The target is a response regulatory domain-containing protein from Actinomycetota.

Its sequence is: MSTPSSPGLRVLVFSHRAQVRESILTAVGRRPAPDLGRVTYVEASTVAEVIGEMDSGEIDLAILDGEAQPTGGMGLCRQLKLEITACPPIVVAVRRKDDRWLATWSQADGVLVHPLDPLAAAETVADVARSARVPTVRG

The starting minibinder is: SMEEKHEKLKDIVKKMKKNQNNPEKLKKYREEFLEVASELVDEAREEHEKAEKAKEEGEIDEEEYEAIKEMIKERMEIYFDDNYYHKLIVEENQ

Predicted complex (target, then binder):
Amino acid sequence: MSTPSSPGLRVLVFSHRAQVRESILTAVGRRPAPDLGRVTYVEASTVAEVIGEMDSGEIDLAILDGEAQPTGGMGLCRQLKLEITACPPIVVAVRRKDDRWLATWSQADGVLVHPLDPLAAAETVADVARSARVPTVRG
Amino acid sequence: SMEEKHEKLKDIVKKMKKNQNNPEKLKKYREEFLEVASELVDEAREEHEKAEKAKEEGEIDEEEYEAIKEMIKERMEIYFDDNYYHKLIVEENQ
Repeated sequence: MSTPSSPGLRVLVFSHRAQVRESILTAVGRRPAPDLGRVTYVEASTVAEVIGEMDSGEIDLAILDGEAQPTGGMGLCRQLKLEITACPPIVVAVRRKDDRWLATWSQADGVLVHPLDPLAAAETVADVARSARVPTVRG
Repeated sequence: SMEEKHEKLKDIVKKMKKNQNNPEKLKKYREEFLEVASELVDEAREEHEKAEKAKEEGEIDEEEYEAIKEMIKERMEIYFDDNYYHKLIVEENQ
């Protein structure tokens, strides 16, 4: 049964490795900011699952492991941004600070750098989510 | 090589256009595209890491390192030309 829209966020978390997904869920938490409500996480371990969830229109924000295998989150982010007209905001997780330029190239809306600091991770996700909720008058 | 992978990406896009009325083939080619794209990203990251190491070891100076870095970034923009791939995908969806 479908449920009505809620004030919380549905957040997709993608990595082929369960340990990476768990680290992201733990660092971001179920309430990254008081004004955003609770996060419902949708985990994906394959690209096919990511594409299906992103196409559903039910995801409010995605967090992609930039080093997932066989398909990493950075190329995936760039392609999703090109293919989905109203693409939800995407945060990419990278292993090294020096890889931030690839996250920028991917057109990600935010970047997480491993090892994840929970305060910084929650703040990044919250900031990205808030920016997506800023209304614009349809011109 | 990155050039070979770029040619694979172009071939996959052509296959997607030829098969726009076949959802299962489109899904397959989209996944193939993304896998090759991921390999290109991995190669760019590895080239960048190699240049950093060469600078740390004194084999290249800062100016040469920055030039290599900019060359890698430019190649990634060329291999993933947003206007080219966006135009192909958007026109297919109309």

Every structure and outcome here is a computational prediction, and none comes from an experiment.

We begin with the binder's Lys87 to His, which is favored by the calculation. Neither side chain at this loop position makes a steady contact with the target. The neighboring His86 now packs against the target's Leu82, so the benefit may be indirect. His87 enters the working design.

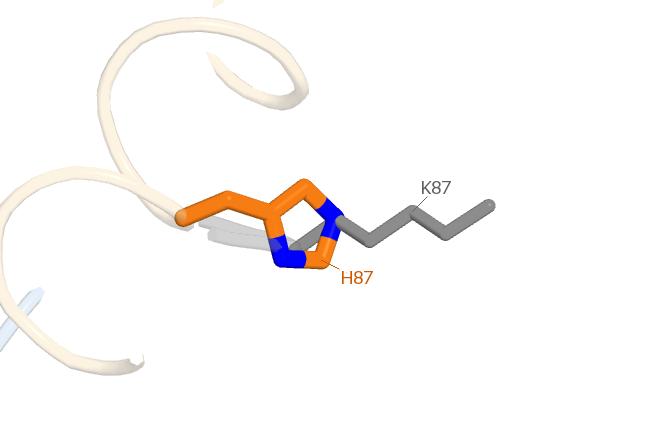
Lys87 to His, with no target residue near enough to draw; in the close-ups, old side chains are gray, new ones orange and target residues blue. In every panel, a dashed line is a polar contact in that particular model; the text counts only contacts that most of the models share.

His48 to Tyr, in the binder's second helix, is predicted to be very harmful. The histidine lies against the target's Asp98 and Trp101 and hydrogen-bonds to that tryptophan. With tyrosine, the calculation cannot place the binder reliably, perhaps because the larger ring fits this site poorly.

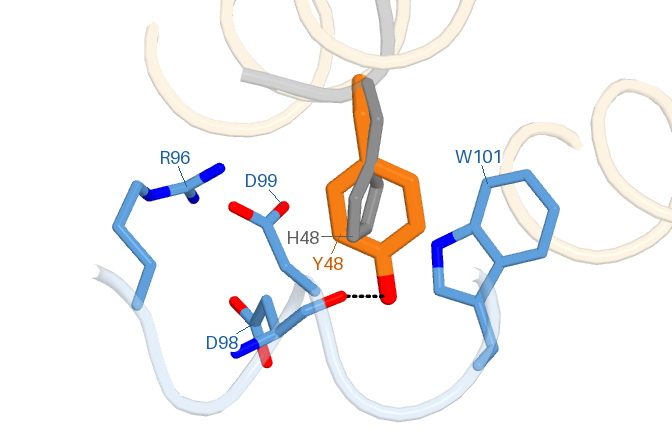
His48 to Tyr, with the target's Arg96, Asp98, Asp99 and Trp101.

Next door, Glu49 to Asn is strongly disfavored. The glutamate forms salt bridges with the target's Arg95 and Arg96, although it also sits near the negative Asp99. Asparagine gives up both charge and length, and no convincing binding geometry emerges.

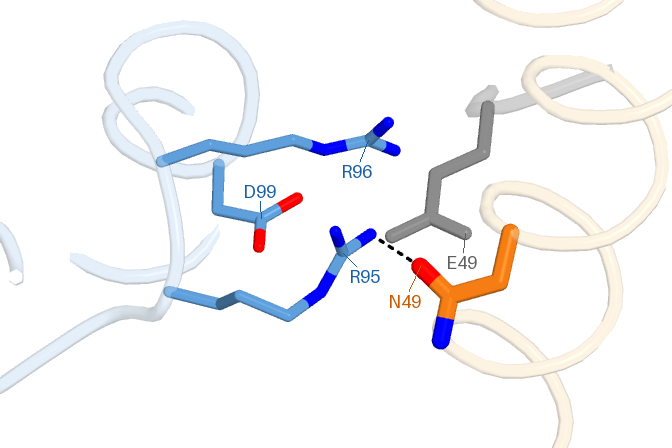
Glu49 to Asn, with the target's Arg95, Arg96 and Asp99.

The calculation also comes down heavily against Glu49 to Asp, again leaving the binder's placement uncertain. Aspartate keeps the charge but is a methylene shorter, which suggests that charge alone is not enough here.

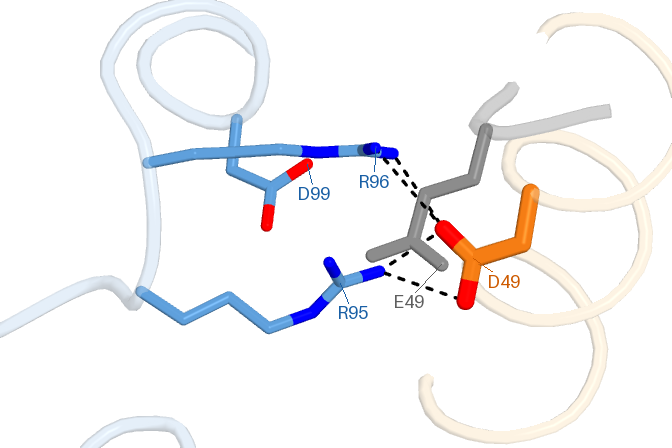
Glu49 to Asp, beside the target's Arg95, Arg96 and Asp99.

A turn further along the helix, Glu52 to Arg is predicted to do great harm. The glutamate pairs with the target's Arg96 while lying close to Asp98. Reversing the charge might seem to suit Asp98, but it replaces the salt bridge with repulsion from Arg96, the likely cost. The binder's Glu49 also loses its bridge to Arg95.

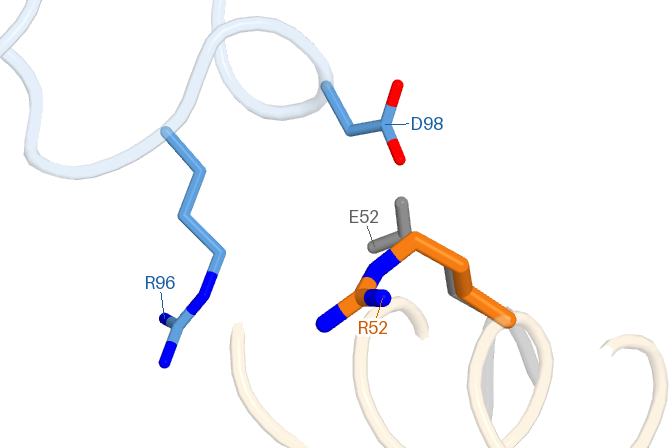
Glu52 to Arg, with the target's Arg96 and Asp98.

In the third helix, Glu77 to Asp is disfavored. The glutamate only grazes the target's Arg78 and Trp105, whereas aspartate hydrogen-bonds to Trp105. Meanwhile, the binder's Arg45 stops packing on the target's Glu67. A new hydrogen bond, then, does not guarantee a better design.

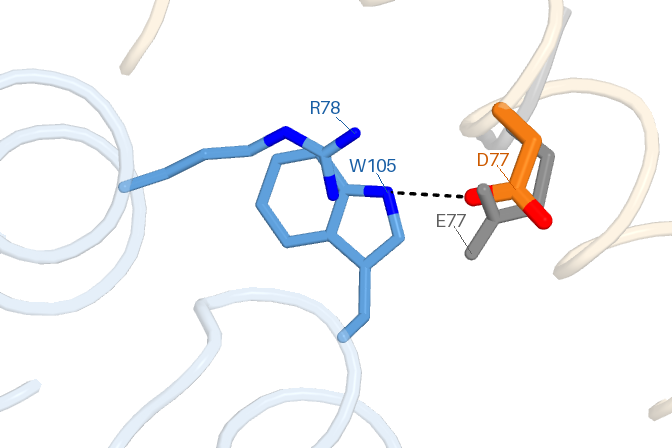
Glu77 to Asp, with the target's Arg78 and Trp105.

Back in the second helix, Glu35 to Ala is predicted to be harmful. Glutamate rests on the target's Pro70, while alanine just brushes Thr71. The binder's Arg45, Glu49 and Glu52 also lose packing on the target's Asp99, Arg96 and Asp98, respectively, so the longer side chain may help seat the whole helix.

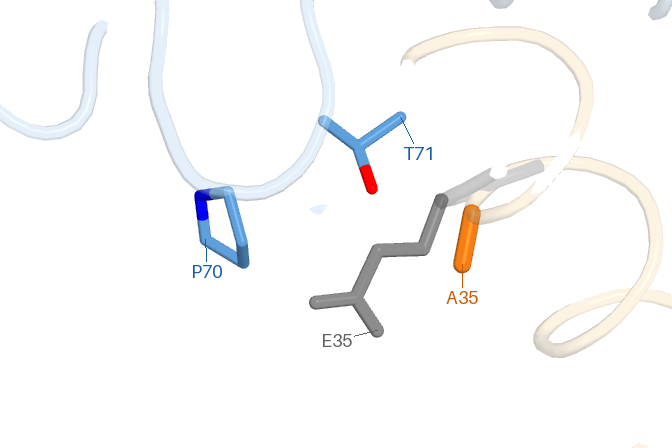
Glu35 to Ala, with the target's Pro70 and Thr71.

Glu92 to Pro, in the loop at the binder's C-terminal end, is predicted to be helpful. Neither residue keeps a steady hold on the target, so contacts do not explain the gain. Proline restricts the backbone and may steady this tail. The working design now carries His87 and Pro92.

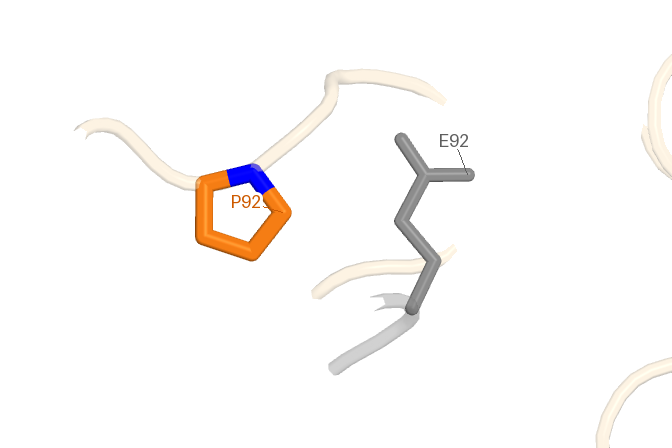
Glu92 to Pro, with the old binder laid onto the new pose and no target residue close enough to draw.

On this background, Glu49 to Asp is strongly disfavored. Here glutamate packs on the target's Arg96 and forms a salt bridge with it, while aspartate bridges to both Arg95 and Arg96. But the packing on Arg96 goes, as does that of the binder's Val41 on Met74 and Arg45 on Asp99. Perhaps the shorter side chain reaches the arginines only by shifting the helix.

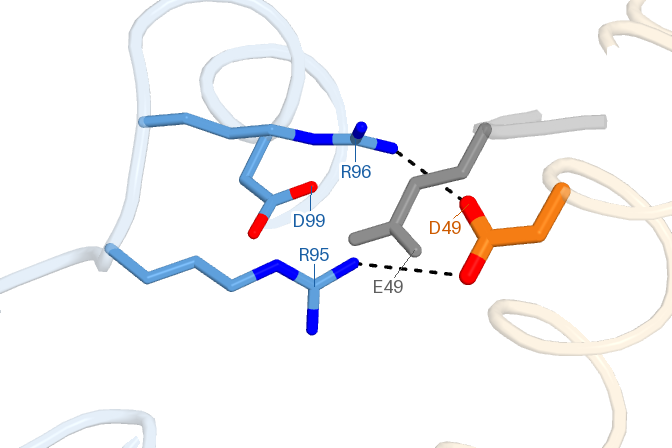
Glu49 to Asp, near the target's Arg95, Arg96 and Asp99.

In the fourth helix, the calculation strongly disfavors His86 to Asn. The histidine ring packs on the target's Leu82, which the smaller amide hardly reaches. The binder's Asp82 also comes off that leucine, and backbone hydrogen bonds vanish between the binder's Met76 and Tyr85 and the target's Trp105 and Gln79, respectively. The ring may help settle this part of the binder against the target.

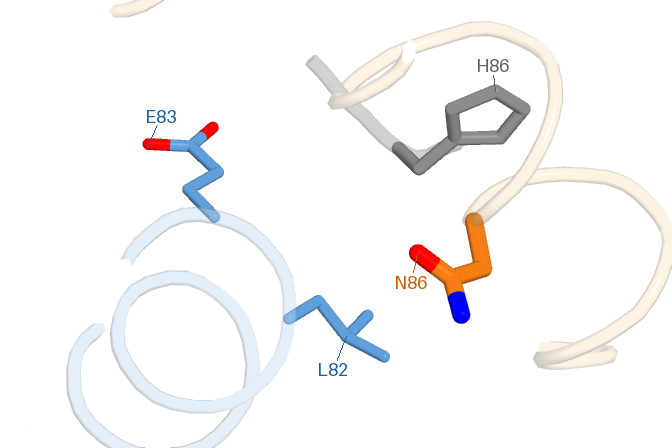
His86 to Asn, with the target's Leu82 and Glu83.

Glu52 to Arg, now alongside Pro92, is predicted to be very harmful. The variant yields no trustworthy arrangement of the complex. As before, it removes the acidic partner of the target's Arg96, which probably matters more than relieving the repulsion from Asp98.

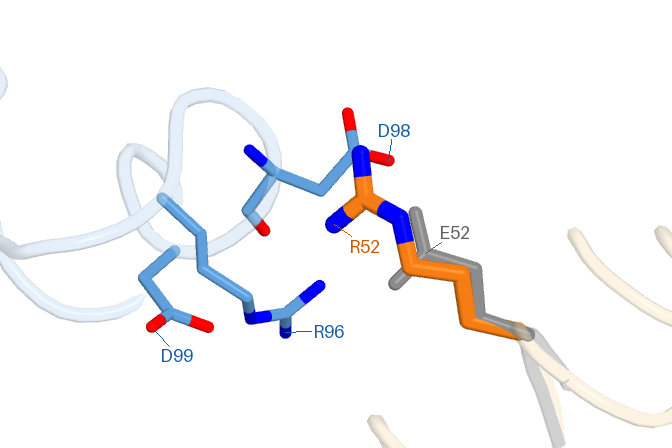
Glu52 to Arg, with the variant laid onto the earlier design's pose and the target's Arg96, Asp98 and Asp99 drawn.

With Pro92 in place, His48 to Tyr is disfavored. Tyrosine still packs on the target's Trp101, but loses the hydrogen bond to it and the contact with Asp98. Farther away, the binder's Asp82 and His86 leave the target's Leu82, and new packing by Glu77 and Leu88 apparently does not compensate.

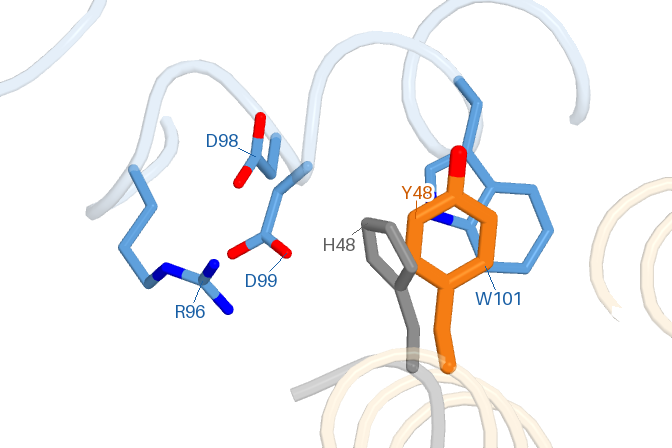
His48 to Tyr, beside the target's Arg96, Asp98, Asp99 and Trp101.

Leu34 to Ala, in the second helix, is strongly favored by the calculation. Leucine packs against the target's Leu76 and Gln79, whereas alanine makes a hydrogen bond to Gln79 through its backbone. The binder's Lys27 now packs on the target's Ala48 and Ile51 and hydrogen-bonds to the Ala48 backbone. Removing bulk plausibly lets this end of the helix settle closer, even though Glu49 lets go of Arg96 further along. Ala34 joins the working design.

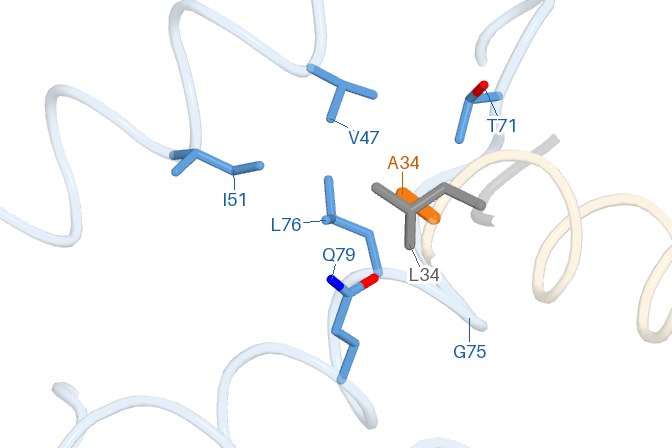
Leu34 to Ala, with the target's Val47, Ile51, Thr71, Gly75, Leu76 and Gln79.

In the Ala34 design, His48 to Tyr is predicted to be harmful. This time tyrosine keeps both the packing and the hydrogen bond with the target's Trp101, so that bond cannot be the whole story. Contact with Asp98 is again missing, and the binder's Arg30 and Ala34 lose their backbone hydrogen bonds to Gln79. Histidine's compact ring seems the better fit.

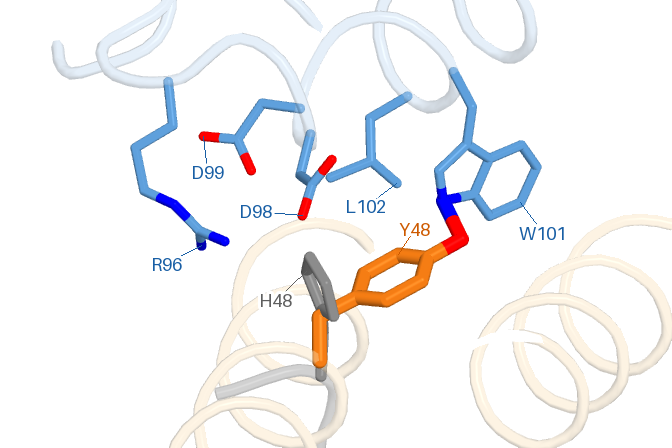
His48 to Tyr, with the target's Arg96, Asp98, Asp99, Trp101 and Leu102.

Glu49 to Asp, on that same working design, is heavily disfavored. The salt bridge moves from the target's Arg95 to Arg96. Well back along the helix, the binder's Arg30 loses its bridge to Glu83, and both Arg30 and Ala34 lose their backbone bonds to Gln79. Glutamate's length may be what lets it reach an arginine without unseating the helix.

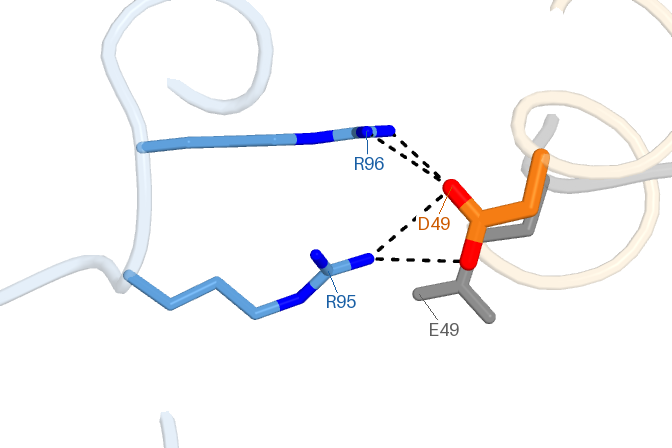
Glu49 to Asp, with the target's Arg95 and Arg96.

Val90 to Ile, in the binder's tail, is predicted to be harmless but brings no clear gain. Valine packs on the target's Glu83 and pairs with it backbone to backbone. Isoleucine keeps this, adds packing on Asp55 and Ile84, and forms a backbone bond with Thr85. The extra contacts do not translate into an advantage, and Val90 stays.

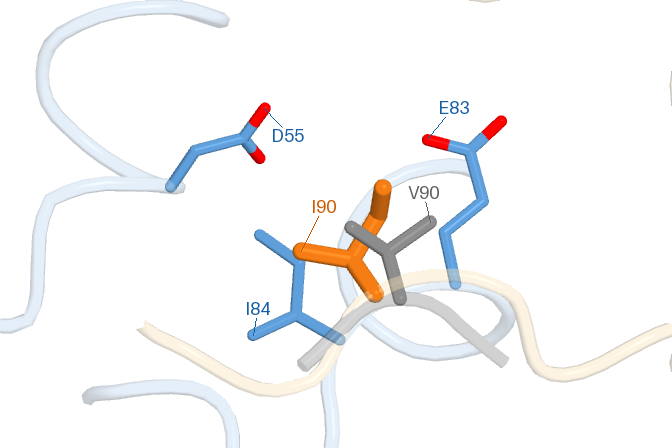
Val90 to Ile, with the target's Asp55, Glu83 and Ile84.

The calculation is indifferent to Ile72 to Gln, in the third helix. Both side chains pack on the target's Trp101, so this spot seems to accept a polar residue. Elsewhere, the binder's Glu49 regains its salt bridge to Arg96, while Arg45 loses its bridge to Glu67. The working design keeps Ile72.

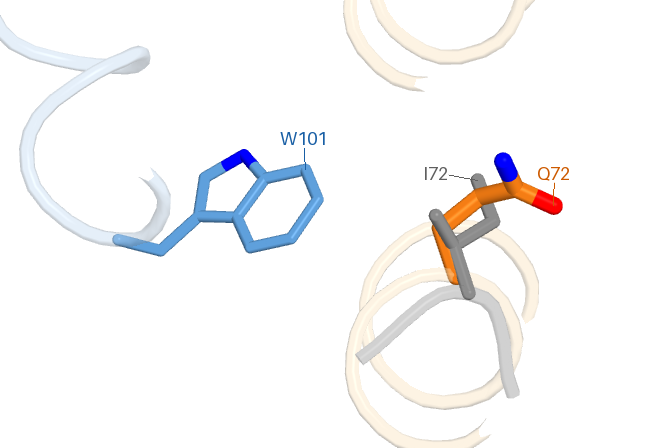
Ile72 to Gln, with the target's Trp101.

The best design overall carries Leu34 to Ala, Lys87 to His and Glu92 to Pro. It is strongly favored over the start, and its interface is predicted with confidence.

Its sequence is: SMEEKHEKLKDIVKKMKKNQNNPEKLKKYREEFAEVASELVDEAREEHEKAEKAKEEGEIDEEEYEAIKEMIKERMEIYFDDNYYHHLIVEPNQ

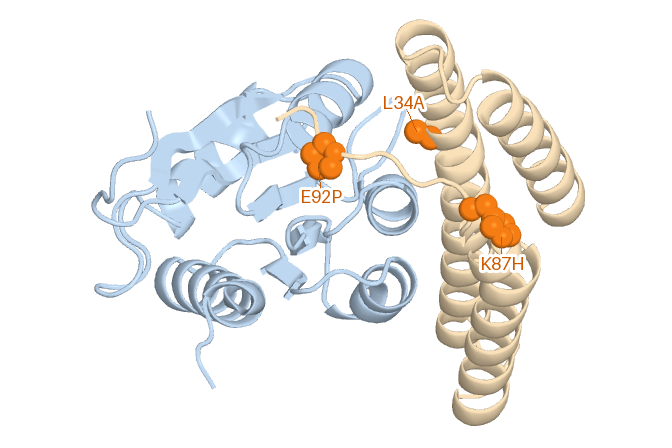
The whole final complex, with the target pale blue, the binder pale orange and the side chains that differ from the start as orange spheres.

So what does this target want? The predictions favor a long helix with a small residue at binder position 34, facing the target's Gln79, and a longer one at 35, where glutamate beats alanine. Further along, they favor histidine at 48 against the target's Asp98 and Trp101, and glutamates at 49 and 52 for its Arg95 and Arg96.

Other modelled contacts come from positions that were never varied. The binder's Lys27 and Arg30 rest on the target's Ile51, and Arg30 and Arg45 supply positive charges to its Glu83 and Glu67. The hydrophobic Val41, Met76 and Phe80 cover the target's Trp105. Toward the binder's C-terminus, the calculation prefers glutamate at 77, histidine at 86 and 87, and proline at 92, which in the final model lies against the target's Asp55. Positions 72 and 90 tolerate the alternatives tried.

The predictions argue against leucine's bulk at 34, tyrosine at 48, a shorter side chain at 49 or 77, a positive charge at 52 and asparagine at 86. Above all, they favor side chains that appear to let the whole binder sit well, even over those that add a local contact.